# Minibinder substitutions against glucose 1-dehydrogenase 2

The target is glucose 1-dehydrogenase 2 from Lentisphaerota.

Target sequence: MDLSGKKAAVTGAGRRIGSALARAFAARGARLALHYNRSEKGALALLEELGGTRAGHAVFQCDLADLPALRKTAPEFLKDASVLVNNASIFLRRTLGSETSEEAEKQFAINFTAPVELMRIFAACCGESPVIINMLDQGICRPDPASFSYALSKKALADATRAAALQLAPRIRVNGIAPGPVLPPPELPFSTMEKTLRSVPLGKPVSLDDLCAGAVFLAENESMTGAILYIDGGQSLGKPSVS

Starting binder: DDLDDFVEEDFYEYMMLLRPPGAEFSFDVDNNIATLDITGAEDDDKPALLELFDFSRRRAEEANDDDDPIKFVLR

Here is the predicted structure of the unmutated complex.
């Protein structure tokens, strides 16, 4: 699919990964619908960077945990969109013993329930050559007791990706990306990443450019549905062996 | 130049950079509290976690208004 002149909707677009995804689609000629919850300055700065409303871009505020508000906002956010990127998420690192029920409910509401609702609404009002891209996590391949409900919420979305791909075929493609650790902001010392990178077979963080190239590839490749791309430097395969 | 507000999503993104076993973290939106608990973390992991947590706190203090500041709790 040619992205030029198409509408791409990106959730969590006021944030580093979501902003990079939005820029990558805009560089292919797409008009952006930029969702944010609390990152208003980031979303507005991105809007202006891309050329503002005159260039066909727009911003949309919504708390994804508020399902009635989501249902009110999503039709305009998604109207005639060819691409939906479910990127917004939260990450509460809690064990089974340390999390509260309220925290667990919130993680599922934002990481699973809202993306599924957005997929449902997108299917009802999408534009040409529709495709959904769900941002997952490289850890979906194994149990993660340290991030109990977070990991389960991302696994549920991974399964929903495959199920929705079957349900919505042939009209709508549905794919996912499972990222590993992304390059930190330059203000952080690289030494903060040293121990994390020992668990990454390629030994380096994922670049934002490579992550975004994967998302554009999934949007453009009309032969792909139900695919999950691990862009994680091999982290999901486990620790490198010692020779 | 920190023109953008620091919000809970920034805290999540920074904490996701390091995922060592035994570290726990959360953000209480209703009370505006960012929590990092490293009591269960390996000693080798603590310096990087503390540096990232302090970086997040300094960014929030530089970027945000004082009306309802994020409380940064370290355990």
């Amino acid at each position: 699919m040619d992205l030029s002149g198409k509408k791409a909707a990106v959730t969590g677009a006021g944030r580093r990964i979501g902003s990079a995804l939005a820029r990558a689609f805009a560089a292919r000629g797409a008009r952006l619908a930029l969702h944010y919850n609390r990152s208003e300055k980031g979303a507005l700065a991105l809007l202006e960077e891309l050329g503002g409303t005159r260039a066909g871009h727009a911003v949309f505020q919504c708390d994804l945990a508020d399902l009635p508000a989501l249902r009110k906002t999503a039709p305009e956010f998604l109207k005639d969109a060819s691409v939906l990127v479910n990127n917004a998420s939260i990450f509460l690192r809690r064990t089974l013993g340390s999390e509260t029920s309220e925290e667990a409910e919130k993680q599922f509401a934002i990481n699973f329930t809202a993306p599924v609702e957005l997929m449902r609404i997108f299917a009802a009002c999408c534009g040409e050559s529709p495709v959904i891209i769900n941002m997952l996590d490289q850890g979906i391949c194994r149990p993660d007791p340290a991030s109990f409900s977070y990991a389960l919420s991302k696994k549920a979305l991974a399964d929903a990706t495959r199920a929705a791909a079957l349900q919505l075929a042939p009209r709508i493609r549905v794919n996912g990306i499972a990222p590993g650790p992304v390059l930190p902001p330059p203000e952080l010392p690289f030494s903060t990443m040293e121990k994390t990178l020992r668990s990454v077979p390629l030994g380096k963080p994922v670049s934002l450019d490579d992550l975004c190239a994967g998302a554009v590839f999934l949007a453009e490749n009309e032969s792909m549905t139900g695919a999950i791309l691990y862009i994680d430097g091999g982290q999901s395969l486990g620790k490198p062996s010692v020779s | 130049d920190d023109l953008d507000d620091f919000v809970e999503e920034d805290f999540y993104e920074y904490m996701m950079l390091l995922r060592p076993p035994g570290a726990e973290f959360s953000f209480d939106v209703d009370n505006n509290i960012a929590t990092l608990d490293i009591t269960g973390a390996e000693d080798d992991d603590k310096p990087a976690l503390l540096e990232l947590f302090d970086f997040s706190r300094r960014r929030a203090e530089e970027a945000n208004d004082d009306d309802d500041p994020i409380k940064f709790v370290l355990r």

All structures and binding effects here are computed, and none has been tested experimentally.

## The central loop, strand and flanking helices

Trial 1 applies Pro20Leu + Glu24Lys + Phe25Asp + Phe55Tyr to the starting binder, the initial reference. Pro20 and Phe25 contact target Arg93, Phe25 also touches target Phe91, Glu24 pairs with target Arg94, and Phe55 lies against target Glu187 and Leu188. The variant is expected to bind more avidly and becomes the reference. Asp25 forms a salt bridge with target Arg93, while Leu20 and Tyr55 reach target Lys195 and Pro185, respectively. These gains may outweigh placing Lys24 beside the target's positive Arg94, though no substitution can be credited alone.

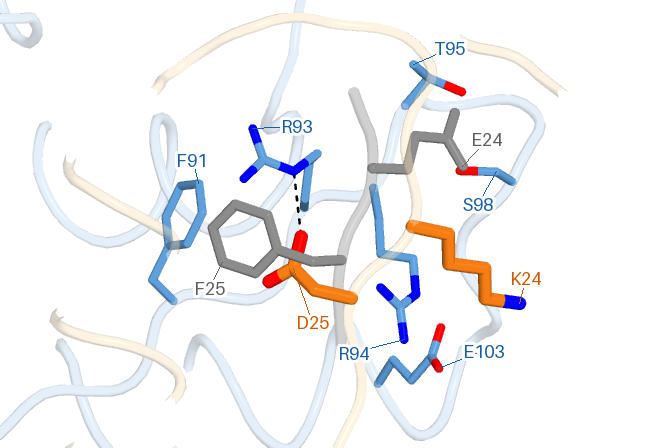
Phe25Asp + Glu24Lys near target Phe91, Arg93 and Arg94, with old side chains gray, new ones orange and target residues blue. Throughout, dashed lines are the polar contacts of just the one model drawn; the text follows the consensus of the predictions, so the two can differ.

Trial 2 is Glu8Leu + Leu17Met + Ala48Leu + Glu51Asp. Glu8 pairs with target Arg38 and Lys106, Leu17's backbone bonds to target Thr196, and Glu51 hydrogen-bonds to target Thr192, which Ala48 grazes. The set appears very detrimental to predicted binding and is dropped. The binder cannot be placed reliably; losing Glu8's salt bridges is one possible cause.

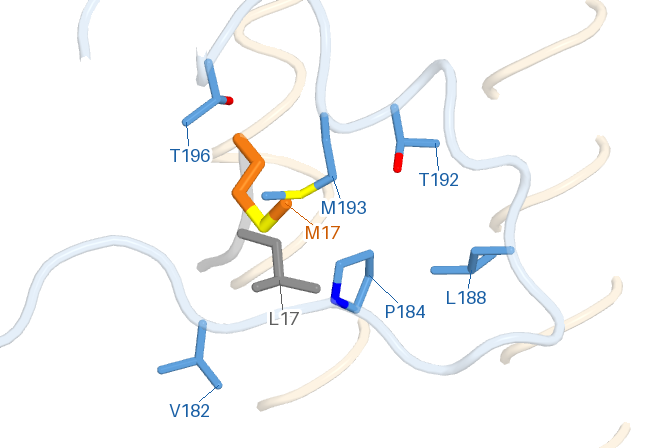
Leu17Met near target Pro184, Met193 and Thr196.

Trial 3 is Val29Trp + Tyr55Lys. Val29 touches target Arg38, and Tyr55 rests on target Pro185, Glu187 and Leu188. Computed affinity is far lower than that of the reference, which stays. No dependable complex emerges, perhaps because tryptophan crowds its site or lysine cannot replace the ring's packing.

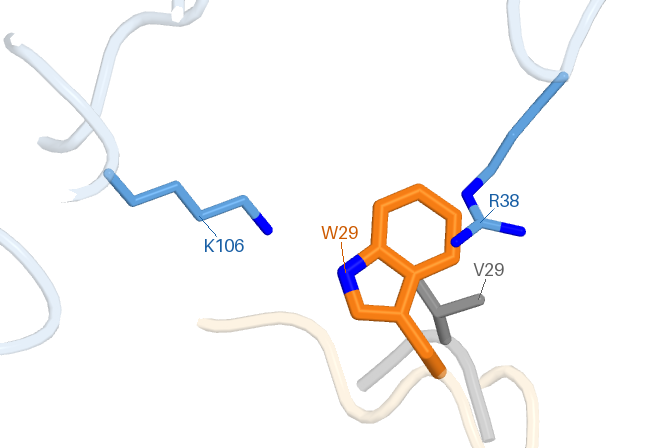
Val29Trp overlaid on the reference pose, near target Arg38 and Lys106.

## The amino terminus and first helix

Trial 4, Asp4Glu, lengthens a loop residue touching target Lys41, Gly42 and Ala45. This binder is predicted to bind far less avidly and is set aside. Its placement is uncertain, and the contacts do not explain why an extra methylene costs so much.

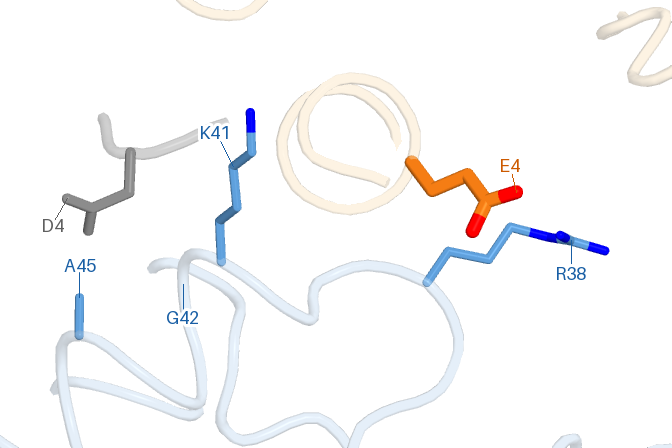
Asp4Glu overlaid on the reference pose, near target Lys41, Gly42 and Ala45.

Trial 5, Glu13Val, replaces a first-helix acid paired with target Arg15 and Arg16. In the model it appears highly detrimental to binding, so Glu13 stays. The binding mode is unresolved. Valine cannot form salt bridges and suits helices poorly, and either could matter.

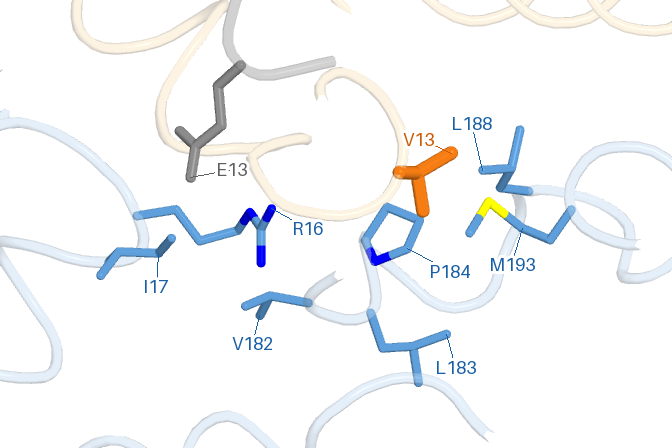
Glu13Val overlaid on the reference pose, near target Arg16, Ile17 and Pro184.

## Around the target's proline-rich loop and Phe91

Trial 6, Leu18Met, alters a loop residue that leans on target Thr192 and bonds through its backbone to target Arg93. Predicted affinity is much lower, and Leu18 is retained. Methionine keeps these contacts, but binder Pro21 leaves target Ala146 and binder Asp25 loses its salt bridge to target Arg93, suggesting that the loop shifts.

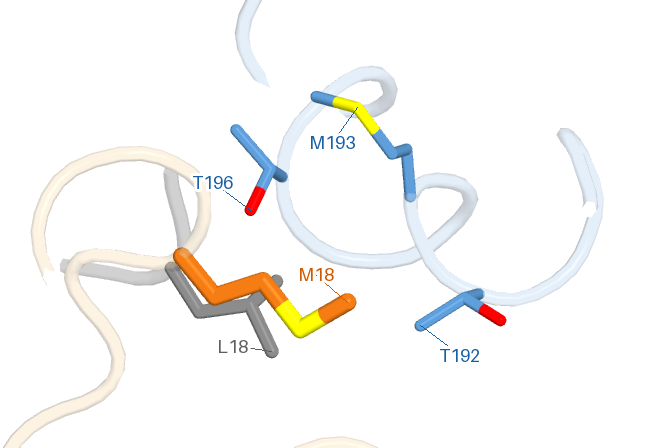
Leu18Met beside target Thr192, Met193 and Thr196.

Trial 7, Leu52Asp, changes a second-helix residue packed against target Leu188. The variant is expected to bind far less avidly and is discarded. It has no well-defined position on the target, plausibly because a short, charged side chain is costly to bury against leucine.

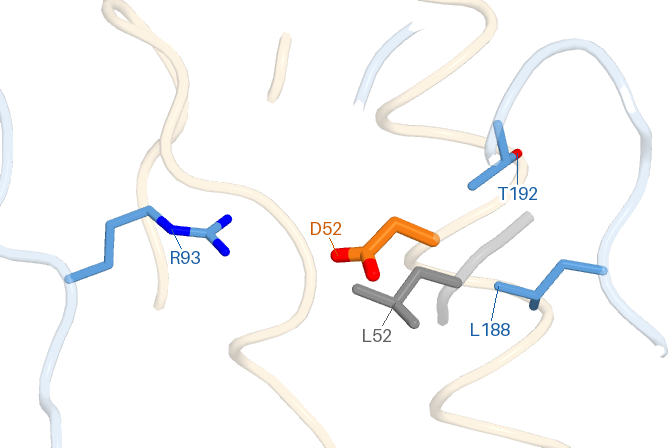
Leu52Asp near target Arg93, Leu188 and Thr192.

Trial 8, Tyr55Ala, removes the ring lying on target Pro185, Glu187 and Leu188. This appears strongly detrimental to modelled binding, and the reference stands. No reliable arrangement is found; alanine is probably too small to cover this surface.

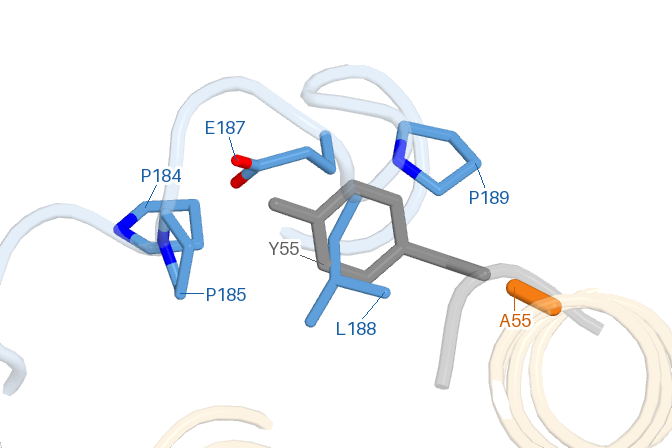
Tyr55Ala beside target Pro185, Glu187 and Leu188.

Trial 9 is Tyr12Ser + Ala23Lys + Asp25Ser + Ala48Ser. Tyr12 covers target Ile90, Phe91 and Leu92, Asp25 engages target Arg93 and Arg94, and Ala23 and Ala48 brush target Arg93 and Thr192, respectively. Computed affinity is far lower, so none is kept. The complex is poorly defined. Losing Tyr12's packing or Asp25's charge could be responsible, but the effects are not separated.

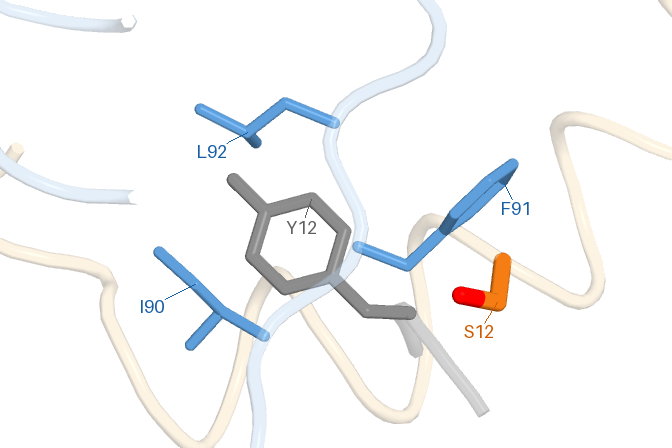
Tyr12Ser facing target Ile90, Phe91 and Leu92.

## The Arg38 patch and the binder's second helix

Trial 10, Val7Thr, changes a loop residue touching target Arg38 and Ser39. This binder is predicted to bind more avidly and becomes the reference. Thr7 stays against target Arg38, binder Glu9 gains a salt bridge to target Arg15 and a hydrogen bond to target Ser39, and binder Leu17 reaches target Leu183. Threonine resembles valine in shape, and its hydroxyl may better suit these polar surroundings.

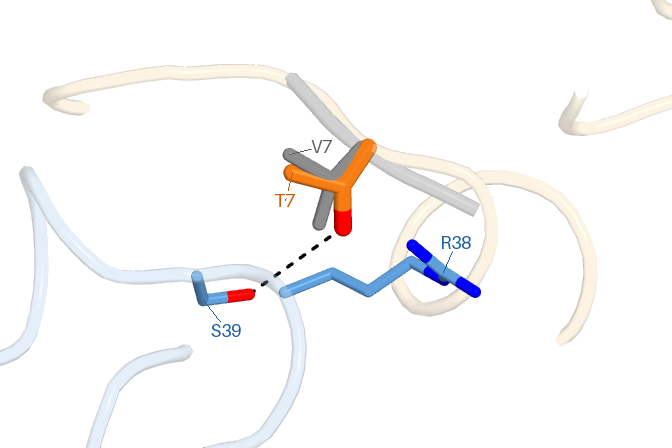
Val7Thr beside target Arg38 and Ser39.

Trial 11, Tyr55Phe, takes the hydroxyl off a ring now touching target Pro184, Glu187 and Leu188. It appears detrimental to predicted binding, so tyrosine stays. The ring trades target Pro184 for Pro185, binder Glu13 loses its salt bridge to target Arg16, and binder Leu17 leaves target Leu183 and Met193. The hydroxyl may help indirectly, by influencing how the binder sits.

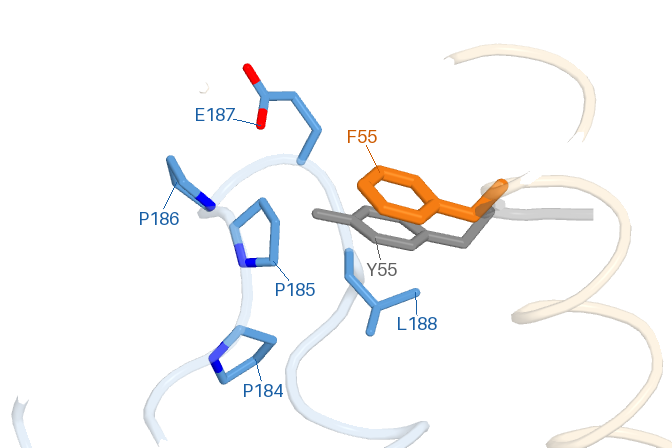
Tyr55Phe along target Pro184 through Leu188.

Trial 12 is Glu8Arg + Glu9Ile + Asp25Pro + Glu51Arg. Glu8 pairs with target Arg38 and Lys106, Glu9 with target Arg15, and Asp25 with target Arg93, while Glu51 hydrogen-bonds to target Thr192. Modelled affinity is much lower, leaving the reference unchanged. The binder finds no convincing orientation, probably because acids are stripped from a positive surface; proline may also distort the strand.

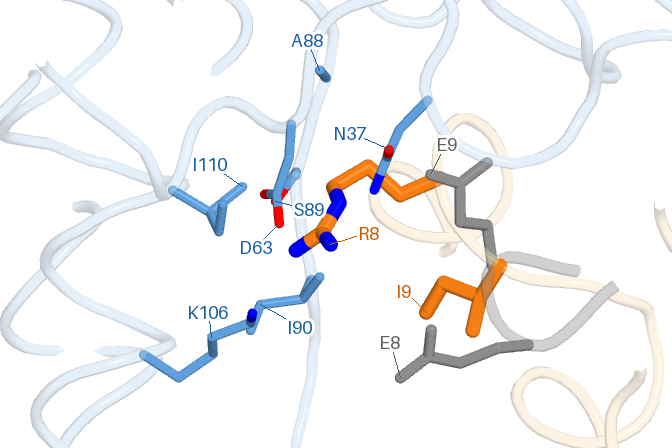
Glu8Arg + Glu9Ile near target Asn37, Ile90 and Lys106.

Trial 13, Glu51Phe, replaces an acid that touches target Pro189 and hydrogen-bonds to target Thr192. The variant is expected to bind less avidly and is not kept. Phe51 adds packing on target Leu188 and binder Tyr55 bonds to target Glu187, but the hydrogen bond to target Thr192 disappears, as does binder Glu13's salt bridge to target Arg16. The gains apparently fail to repay the losses.

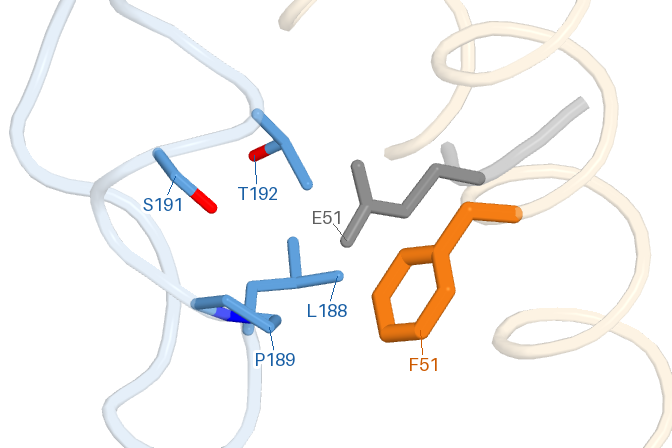
Glu51Phe near target Leu188, Pro189 and Thr192.

## The binder loops facing target Asp137 and Lys41

Trial 14 is Arg19Leu + Leu20His. Arg19 lies on target Phe91 and pairs with target Asp137 and Asp144, while Leu20's backbone bonds to target Arg93. The pair appears severely detrimental to computed binding and is dropped. The new contacts cannot be assigned with confidence. Losing Arg19's salt bridges is a likely cause, though histidine may contribute.

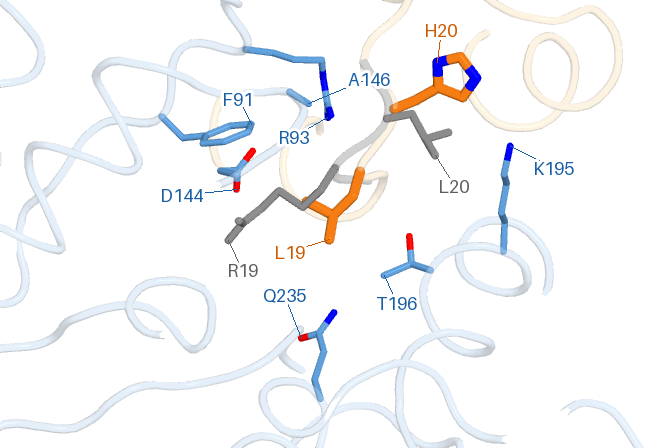
Arg19Leu + Leu20His near target Phe91, Arg93 and Asp144.

Trial 15 is Asp4Lys + Asp10Thr. Asp4 touches target Lys41 and Gly42, and Asp10 only skims target Arg15 and Ser39. Predicted affinity is higher, making this the reference. Lys4 extends to target Ala45, and Thr10 remains peripheral. Binder Glu9 gains a hydrogen bond to target Asn37, and binder Asp65 a salt bridge to target Lys41. Charge matching would not favor lysine beside lysine, so the benefit may be indirect and could come from either substitution.

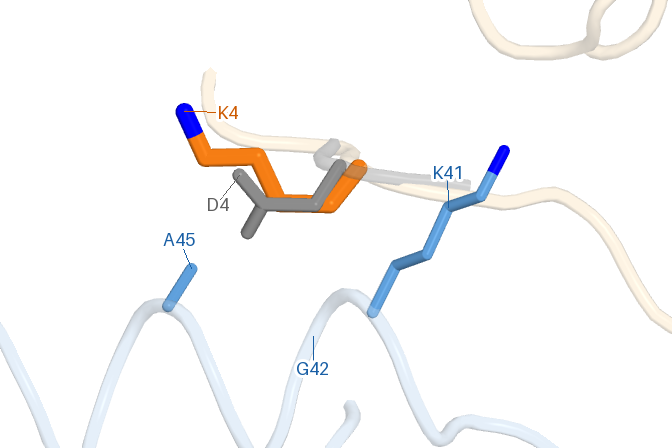
Asp4Lys beside target Lys41, Gly42 and Ala45.

## The whole interface

The best design comes from trial 15 and is predicted to bind far better than the start. It carries Asp4Lys + Val7Thr + Asp10Thr + Pro20Leu + Glu24Lys + Phe25Asp + Phe55Tyr.

Final binder: DDLKDFTEETFYEYMMLLRLPGAKDSFDVDNNIATLDITGAEDDDKPALLELFDYSRRRAEEANDDDDPIKFVLR

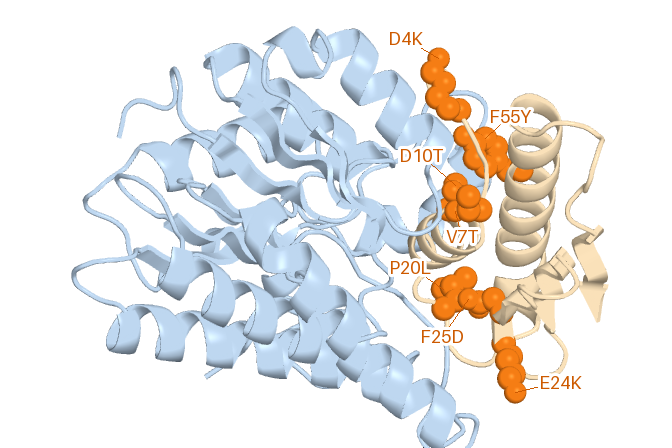
The final complex, with the target pale blue, the binder pale orange and side chains that differ from the start as orange spheres.

The predictions favor acids at binder positions 8, 9, 13 and 25, facing target Arg15, Arg16, Arg38, Arg93 and Lys106, and arginine at 19, facing target Asp137 and Asp144. Of these positions, only 13 is tested alone. They also favor binder Leu52 and Tyr55 against target Leu188, a hydrogen-bonding Glu51 by target Thr192, leucine at binder position 18 and a small polar threonine at 7. An aromatic ring at binder position 12, over target Ile90 and Leu92, is supported only by a combined trial.

The changes to avoid, by these predictions, are removing the central charge pairs, putting an acid at binder position 52, trimming binder Tyr55 and trading binder Glu51's hydrogen bond for bulk. Even conservative substitutions need checking in the binder's loops, where Asp4Glu and Leu18Met each sharply reduce predicted binding.